# A minibinder against an XRE-family regulator

A tyrosine in a loop, flanked by arginines and with a lysine on the neighbouring helix, distinguishes this site on an XRE-family transcriptional regulator from Maricaulis maris. All the complexes here are computer models, and the binding outcomes are predicted from them rather than measured.

Target: MECGLLGHQFPLQIDQHVGARLRVGRIEFCLSQEALGERFGVSFHQIQKYERGAYRISASRLFVLANALLVPVQFFFDGLDDDGPQSAGSEDTDLYRFIASSAGVTLALAFSRIGNHEIRQRVIDLVHALAKQDGL

Starting binder, 79 residues: GPKSIDPEEITIRPSRAKDGTITVIVNQMTLKLPKGATMDDVLDKAPDKAAKKIPDDQEFYIFMLAIEENPELAALLAQ

A model of the two together, with the target as the first chain:
Amino acid sequence: MECGLLGHQFPLQIDQHVGARLRVGRIEFCLSQEALGERFGVSFHQIQKYERGAYRISASRLFVLANALLVPVQFFFDGLDDDGPQSAGSEDTDLYRFIASSAGVTLALAFSRIGNHEIRQRVIDLVHALAKQDGL
Amino acid sequence: GPKSIDPEEITIRPSRAKDGTITVIVNQMTLKLPKGATMDDVLDKAPDKAAKKIPDDQEFYIFMLAIEENPELAALLAQ
Repeated sequence: MECGLLGHQFPLQIDQHVGARLRVGRIEFCLSQEALGERFGVSFHQIQKYERGAYRISASRLFVLANALLVPVQFFFDGLDDDGPQSAGSEDTDLYRFIASSAGVTLALAFSRIGNHEIRQRVIDLVHALAKQDGL
Repeated sequence: GPKSIDPEEITIRPSRAKDGTITVIVNQMTLKLPKGATMDDVLDKAPDKAAKKIPDDQEFYIFMLAIEENPELAALLAQ
């Protein structure tokens, strides 16, 4: 019984990570959410929920997804230790929604192609500066 | 943001027909399941039906958790 918790629980950070990886794999395989949903017999609305981590993906569905996207099942768990759950202690879902969004994945893929550490830091600093201006 | 879904407002009414098929009514959503269905079968069907009706991700998660943890549903499926 979940009444021992002080409030409702947001989806596990692992489910959000797996959803983000699903979106990466789908986009790299050039599938729309509708096309992926048609292949699974589910609506694109459910694909959206999966990619945003709003509900867990069963192990059987992960296996089918891995085969459909031509990736090993491990693909969905890659990077979990690197980006670790150290920030998961506070209630914040906006970050995970962004990572699961089309804009979030597009930005992440573009950033990942920058190999130079100093350039990566300059991009991060620029984003911080722009966010401060926008938050006036 | 404010929480807009109360788990106590989620009504779940499982029933079994004479032929053994299972109907689960969750608020306005109806799931039809074959004889011998398990909770995994319910949790496989419910998200697809709920995803369009519940656009908010936190409300969607709470809705699905209420289904998964419903004791009357679990008892009926164990029959």

The tyrosine is the target's Y55. The binder meets the site with two helices and a connecting loop, packing P47, F60 and M64 against that ring while acidic side chains pair with the target's K49, R52, R56 and R61. Mutations always refer to the binder. Each mutant is compared with the working design, the best so far, and replaces it only if predicted to be better.

## Around the target's Y55 and S43

M64L is predicted to impair binding. The methionine, on the second helix, lies against the target's Y55, whereas the leucine mutant cannot be placed with confidence. Both residues are nonpolar, so methionine's longer, unbranched chain may simply fit the ring better.

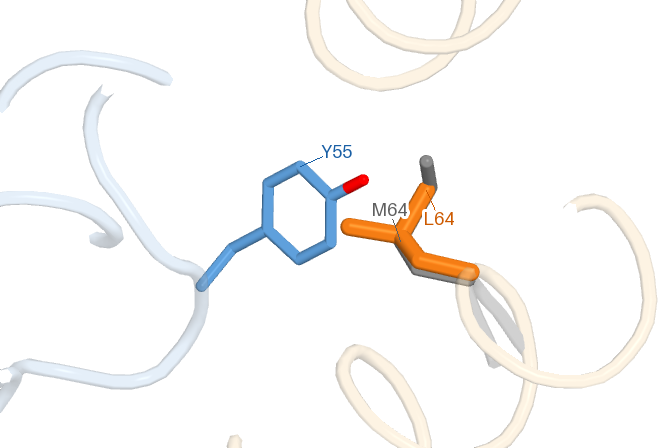
M64L beside the target's Y55, with the old side chain gray, the new one orange and target residues blue. The close-ups each come from a single predicted structure, whose polar contacts are dashed; a bond that most other predictions lack is treated as absent in the text.

D48N/D56E/I62R is a poorer predicted binder, with an uncertain pose. Binder D56 and I62 only graze the target, but D48, on the first helix, hydrogen-bonds to the side chain and backbone of the target's S43. Neutral asparagine may accept those bonds less well, though the mutations are not separated.

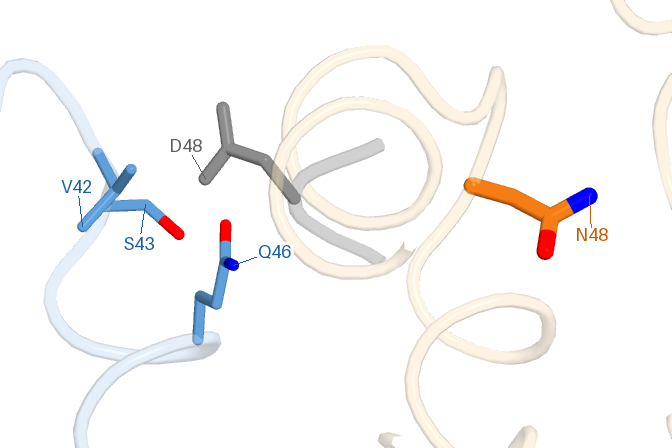
D48N with the target's V42, S43 and Q46.

With L33F/I62V, the modelled interface improves. Position 33, on a strand, makes no steady target contact before or after, and valine gives up isoleucine's faint touch on the target's H8. The contacts do not explain the gain. Both mutations enter the working design.

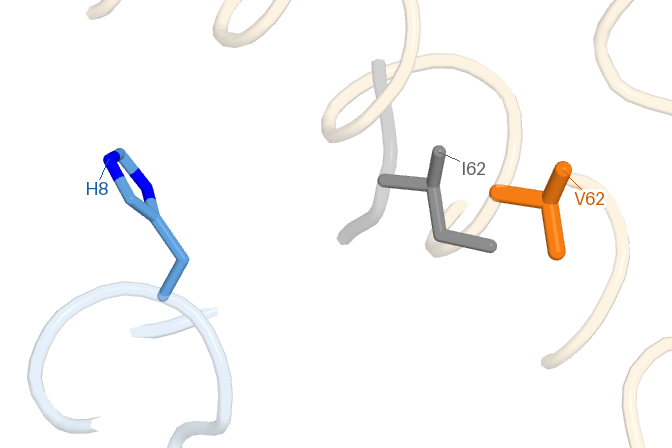
I62V near the target's H8.

## Facing the target's H45 and its neighbours

A51S makes a poorer predicted binder, for which no reliable pose emerges. The alanine, on the first helix, nestles against the target's H45, Q46 and K49. A hydroxyl in this close space may shed water without finding a hydrogen-bond partner.

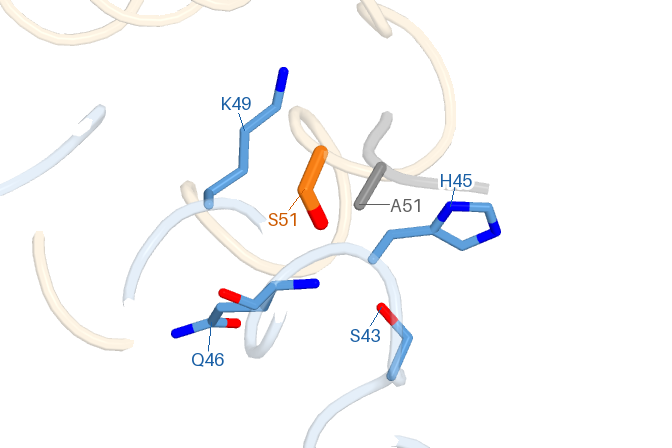
A51S among the target's S43, H45, Q46 and K49.

M64Q is predicted to impair binding severely. A polar amide replaces the methionine tip that rests on the target's Y55, and the binder's placement becomes doubtful. Similar length appears insufficient without nonpolar character.

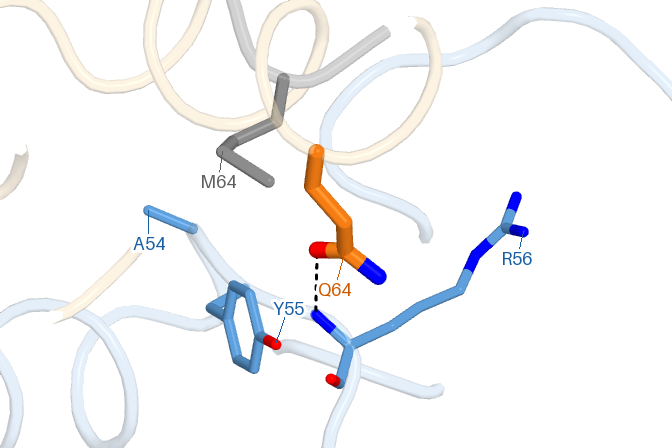
M64Q beside the target's A54, Y55 and R56.

P47G/K52R/Q58E is predicted to improve binding. Glycine gives up proline's contact with the target's Y55 and just brushes Q46. The new arginine keeps lysine's contact with the target's H45 and adds S43, while binder E58 gains packing against the target's F10.

Elsewhere, binder D40 gains a salt bridge to the target's R56 and packing on S58, binder Y61 reaches the target's Y55, and binder D44 loses a backbone hydrogen bond to the target's R61. This suggests that the binder settles differently, with no single mutation identifiable as the cause. All three are carried forward.

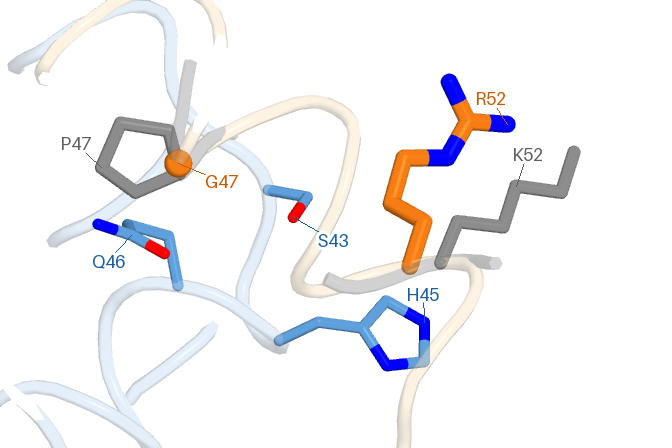
K52R and P47G with the target's S43, H45 and Q46.

## The basic residues of the site

With D44Q/D57L, the modelled interface deteriorates sharply. Binder D44 hydrogen-bonds to the target's S58, and D57, on the second helix, forms salt bridges with the target's K49 and R52. The mutant lacks a dependable pose, plausibly because it withdraws two negative charges from a positive surface.

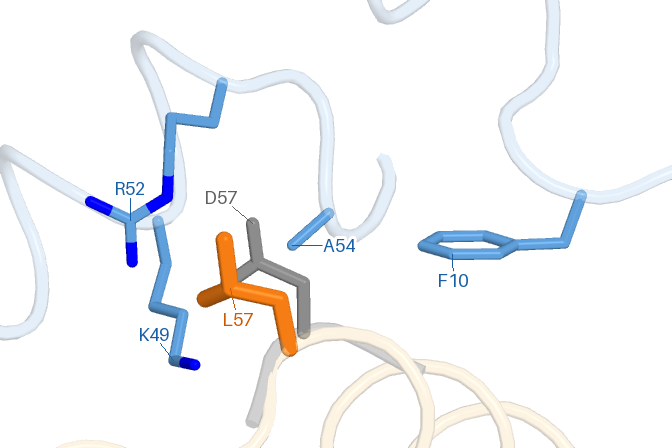
D57L with the target's F10, K49, R52 and A54.

M64Q, tried on the updated working design, is again a much poorer predicted binder. Methionine still packs against the target's Y55 in this background, and glutamine again leaves the pose unresolved.

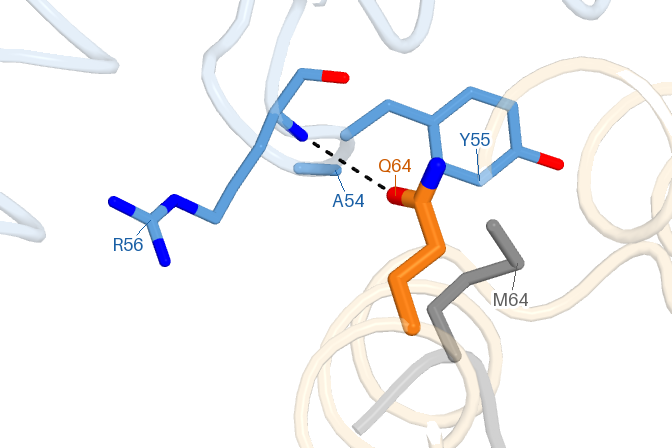
M64Q with the target's A54, Y55 and R56.

D40P/L43Y is predicted to impair binding greatly, leaving no trustworthy arrangement. Proline cannot reproduce D40's salt bridge to the target's R56 and may disturb the first helix. Tyrosine also adds bulk where binder L43 only skims that arginine, so either mutation could be responsible.

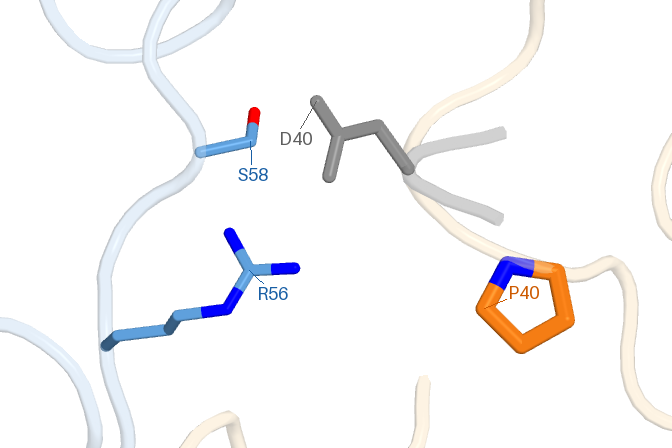
D40P beside the target's R56 and S58.

D44N/L65I/E68I is a far poorer predicted binder, and its position on the target is unclear. Binder E68 hydrogen-bonds to the target's Y55 and pairs with R56, neither of which an isoleucine side chain can do. Altering D44's bond to the target's S58, or L65's light touch on the tyrosine, may also contribute.

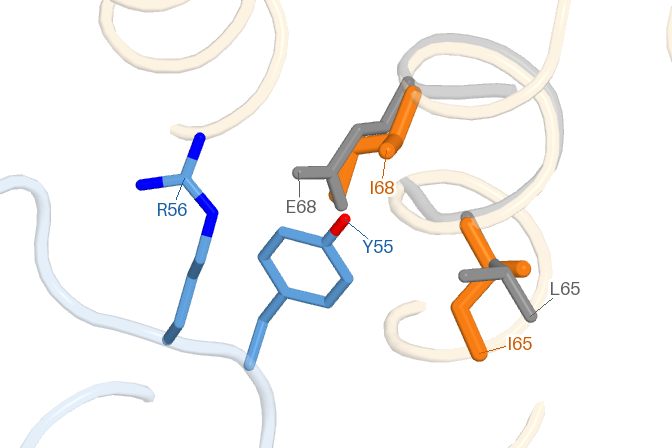
L65I and E68I near the target's Y55 and R56.

The modelled interface deteriorates greatly with A51V/I54L/F60V. Valine may crowd binder position 51 while underfilling position 60, where phenylalanine spans the target's K49, A54 and Y55. Binder I54 bonds to the target's K49 through its backbone, which leucine could in principle preserve. Without a credible pose, these remain inferences.

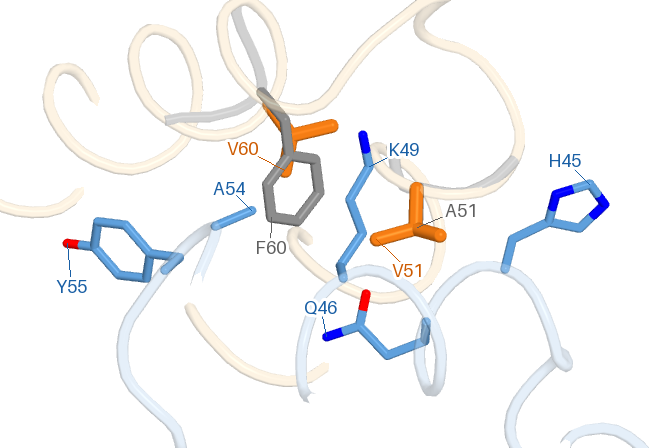
A51V and F60V with the target's H45, Q46, K49, A54 and Y55.

D44I/E58D/V62Q is also a much poorer predicted binder, with no settled placement. Isoleucine cannot keep D44's hydrogen bond to the target's S58, and the shorter aspartate may fall short of the target's F10. Binder V62 has no steady contact to lose. Each replacement of D44 accompanies other mutations, so its own cost is unknown.

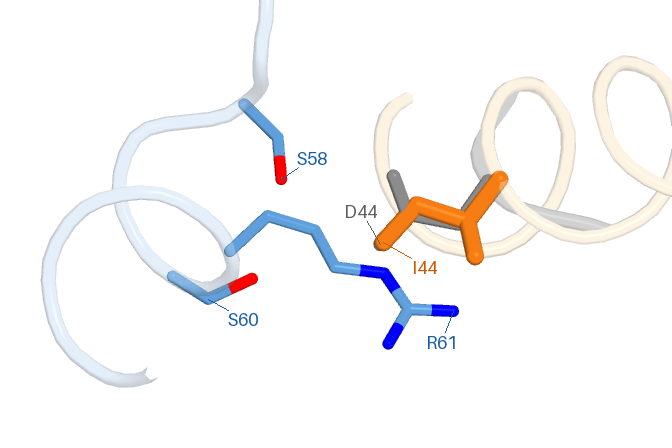
D44I near the target's S58, S60 and R61.

## The binder's connecting loop and flanking helices

P55E is predicted to improve binding greatly. Proline and glutamate make the same backbone hydrogen bond from this loop to the target's K49. Elsewhere, binder Y61 gains a hydrogen bond to the backbone of the target's Q9, and binder R52 leaves the target's H45. No new salt bridge appears, so a freer loop or extra negative charge near the target's K49 and R52 is only a possible explanation. P55E joins the working design.

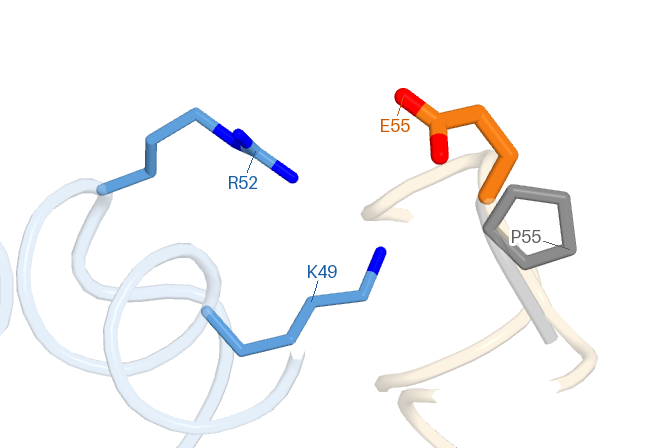
P55E with the target's K49 and R52.

L43W/D48I/L65Y is predicted to impair binding severely, and the model cannot seat it reliably. Isoleucine lacks the carboxylate with which D48 holds the target's S43. The large rings may also crowd the interface, particularly where binder L65 now packs against the target's G7 and H8.

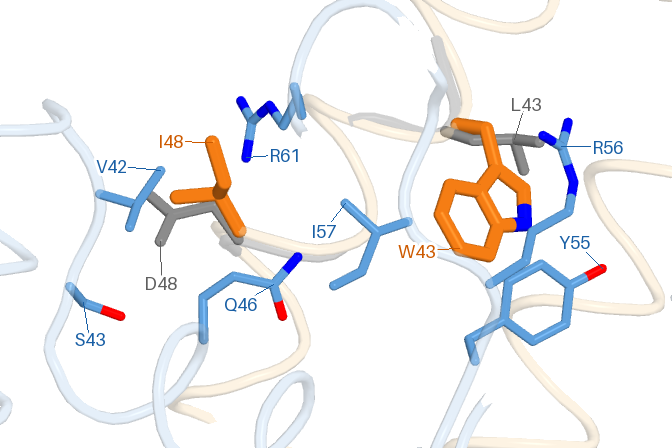
D48I and L43W with the target's V42, S43, Q46, Y55 and R56.

P2E/A51V/R52Q gives a far poorer predicted binder of uncertain pose. Binder P2 makes no steady contact, but A51 fits against the target's H45 and Q46, and binder R52 rests on the target's S43. Crowding at position 51 would agree with the earlier serine and valine mutants, although valine is never tested alone.

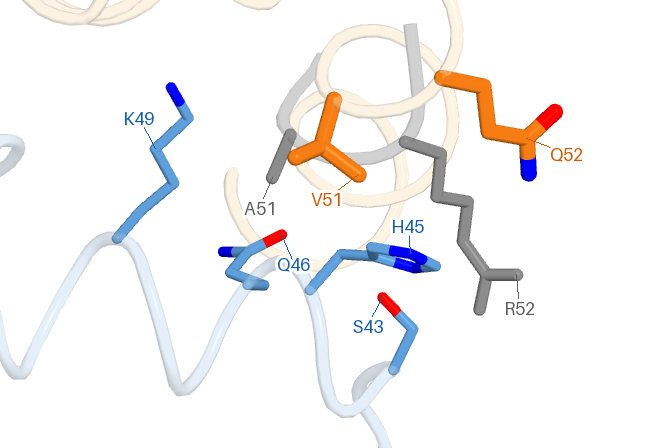
A51V and R52Q with the target's S43, H45, Q46 and K49.

With M64Q in this background, the modelled interface again deteriorates sharply. This time the contacts can be read: glutamine keeps the packing on the target's Y55, and also packs on R56 and hydrogen-bonds to its backbone. Binder D44 gains a bond to the target's Y50, and binder R52 returns to the target's H45.

However, binder D40 trades its salt bridge to the target's R56 and its packing on S58 for a hydrogen bond to that serine, and binder Y61 loses its bond to the target's Q9. The new contacts apparently do not repay these losses and the cost of burying an amide.

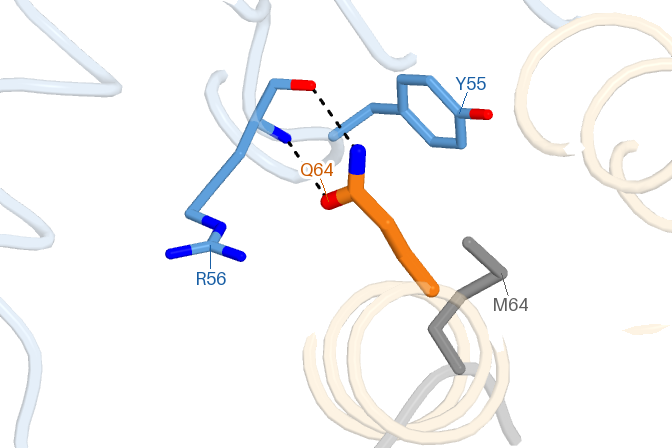
M64Q against the target's Y55 and R56.

K3I/L43N/F60A is a much poorer predicted binder, with no convincing pose. Binder K3 has no steady contact, and L43 is marginal to the interface. The likeliest cause is the gap left by removing F60's ring from the target's K49, A54 and Y55, though this change is not isolated.

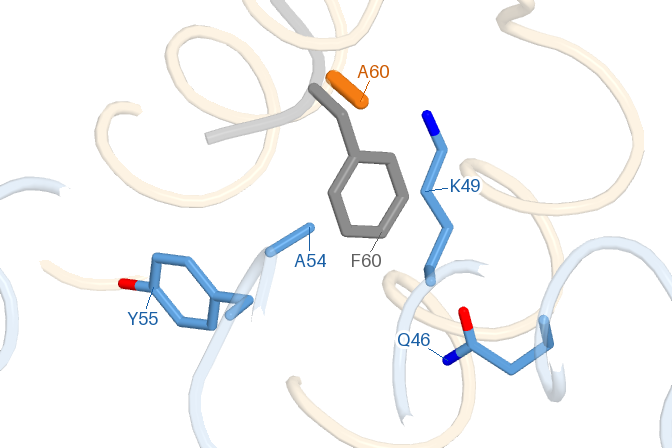
F60A with the target's Q46, K49, A54 and Y55.

L65I alone is predicted to impair binding greatly. Leucine packs against the target's G7 and H8, while its isomer yields no secure placement. Branching next to the backbone may spoil that fit or strain the second helix.

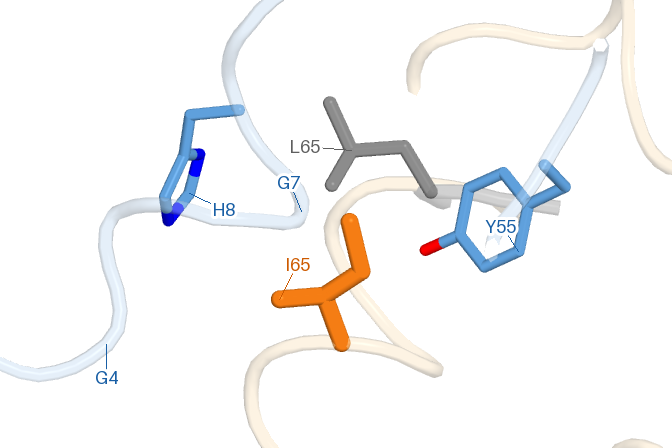
L65I near the target's G7, H8 and Y55.

## The interface as a whole

The best design carries L33F/P47G/K52R/P55E/Q58E/I62V. It is a far better predicted binder than the start, and its interface is modelled with confidence.

Final binder: GPKSIDPEEITIRPSRAKDGTITVIVNQMTLKFPKGATMDDVLDKAGDKAARKIEDDEEFYVFMLAIEENPELAALLAQ

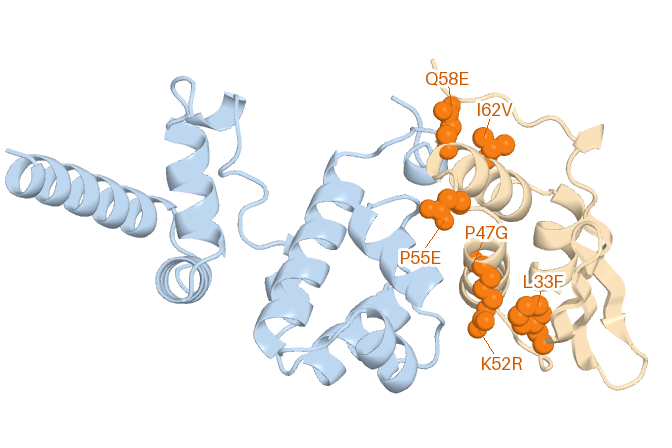
The final complex, with the target pale blue, the binder pale orange and side chains that differ from the start as orange spheres.

The predictions favor a nonpolar and aromatic centre, with binder F60, Y61 and M64 against the target's Y55. Binder Y61 also hydrogen-bonds to the backbone of the target's G7 and Q9, with binder L65 packed nearby. Single mutations support methionine at 64, leucine at 65, a small alanine at 51 and glutamate over proline at 55.

Around this centre, the models favor acidic side chains. Binder D40 and E68 pair with the target's R56, D44 with its R61, and D57 with its K49 and R52, while D48 holds its S43. The connecting loop adds backbone bonds to the target's K49. Support for these acids and for F60 comes from contacts and combined mutations, so their individual weights are less certain.

The predictions argue against removing those charges, shrinking F60, enlarging A51, putting a polar group at 51 or 64, and assuming that similar nonpolar residues are interchangeable at 64 or 65.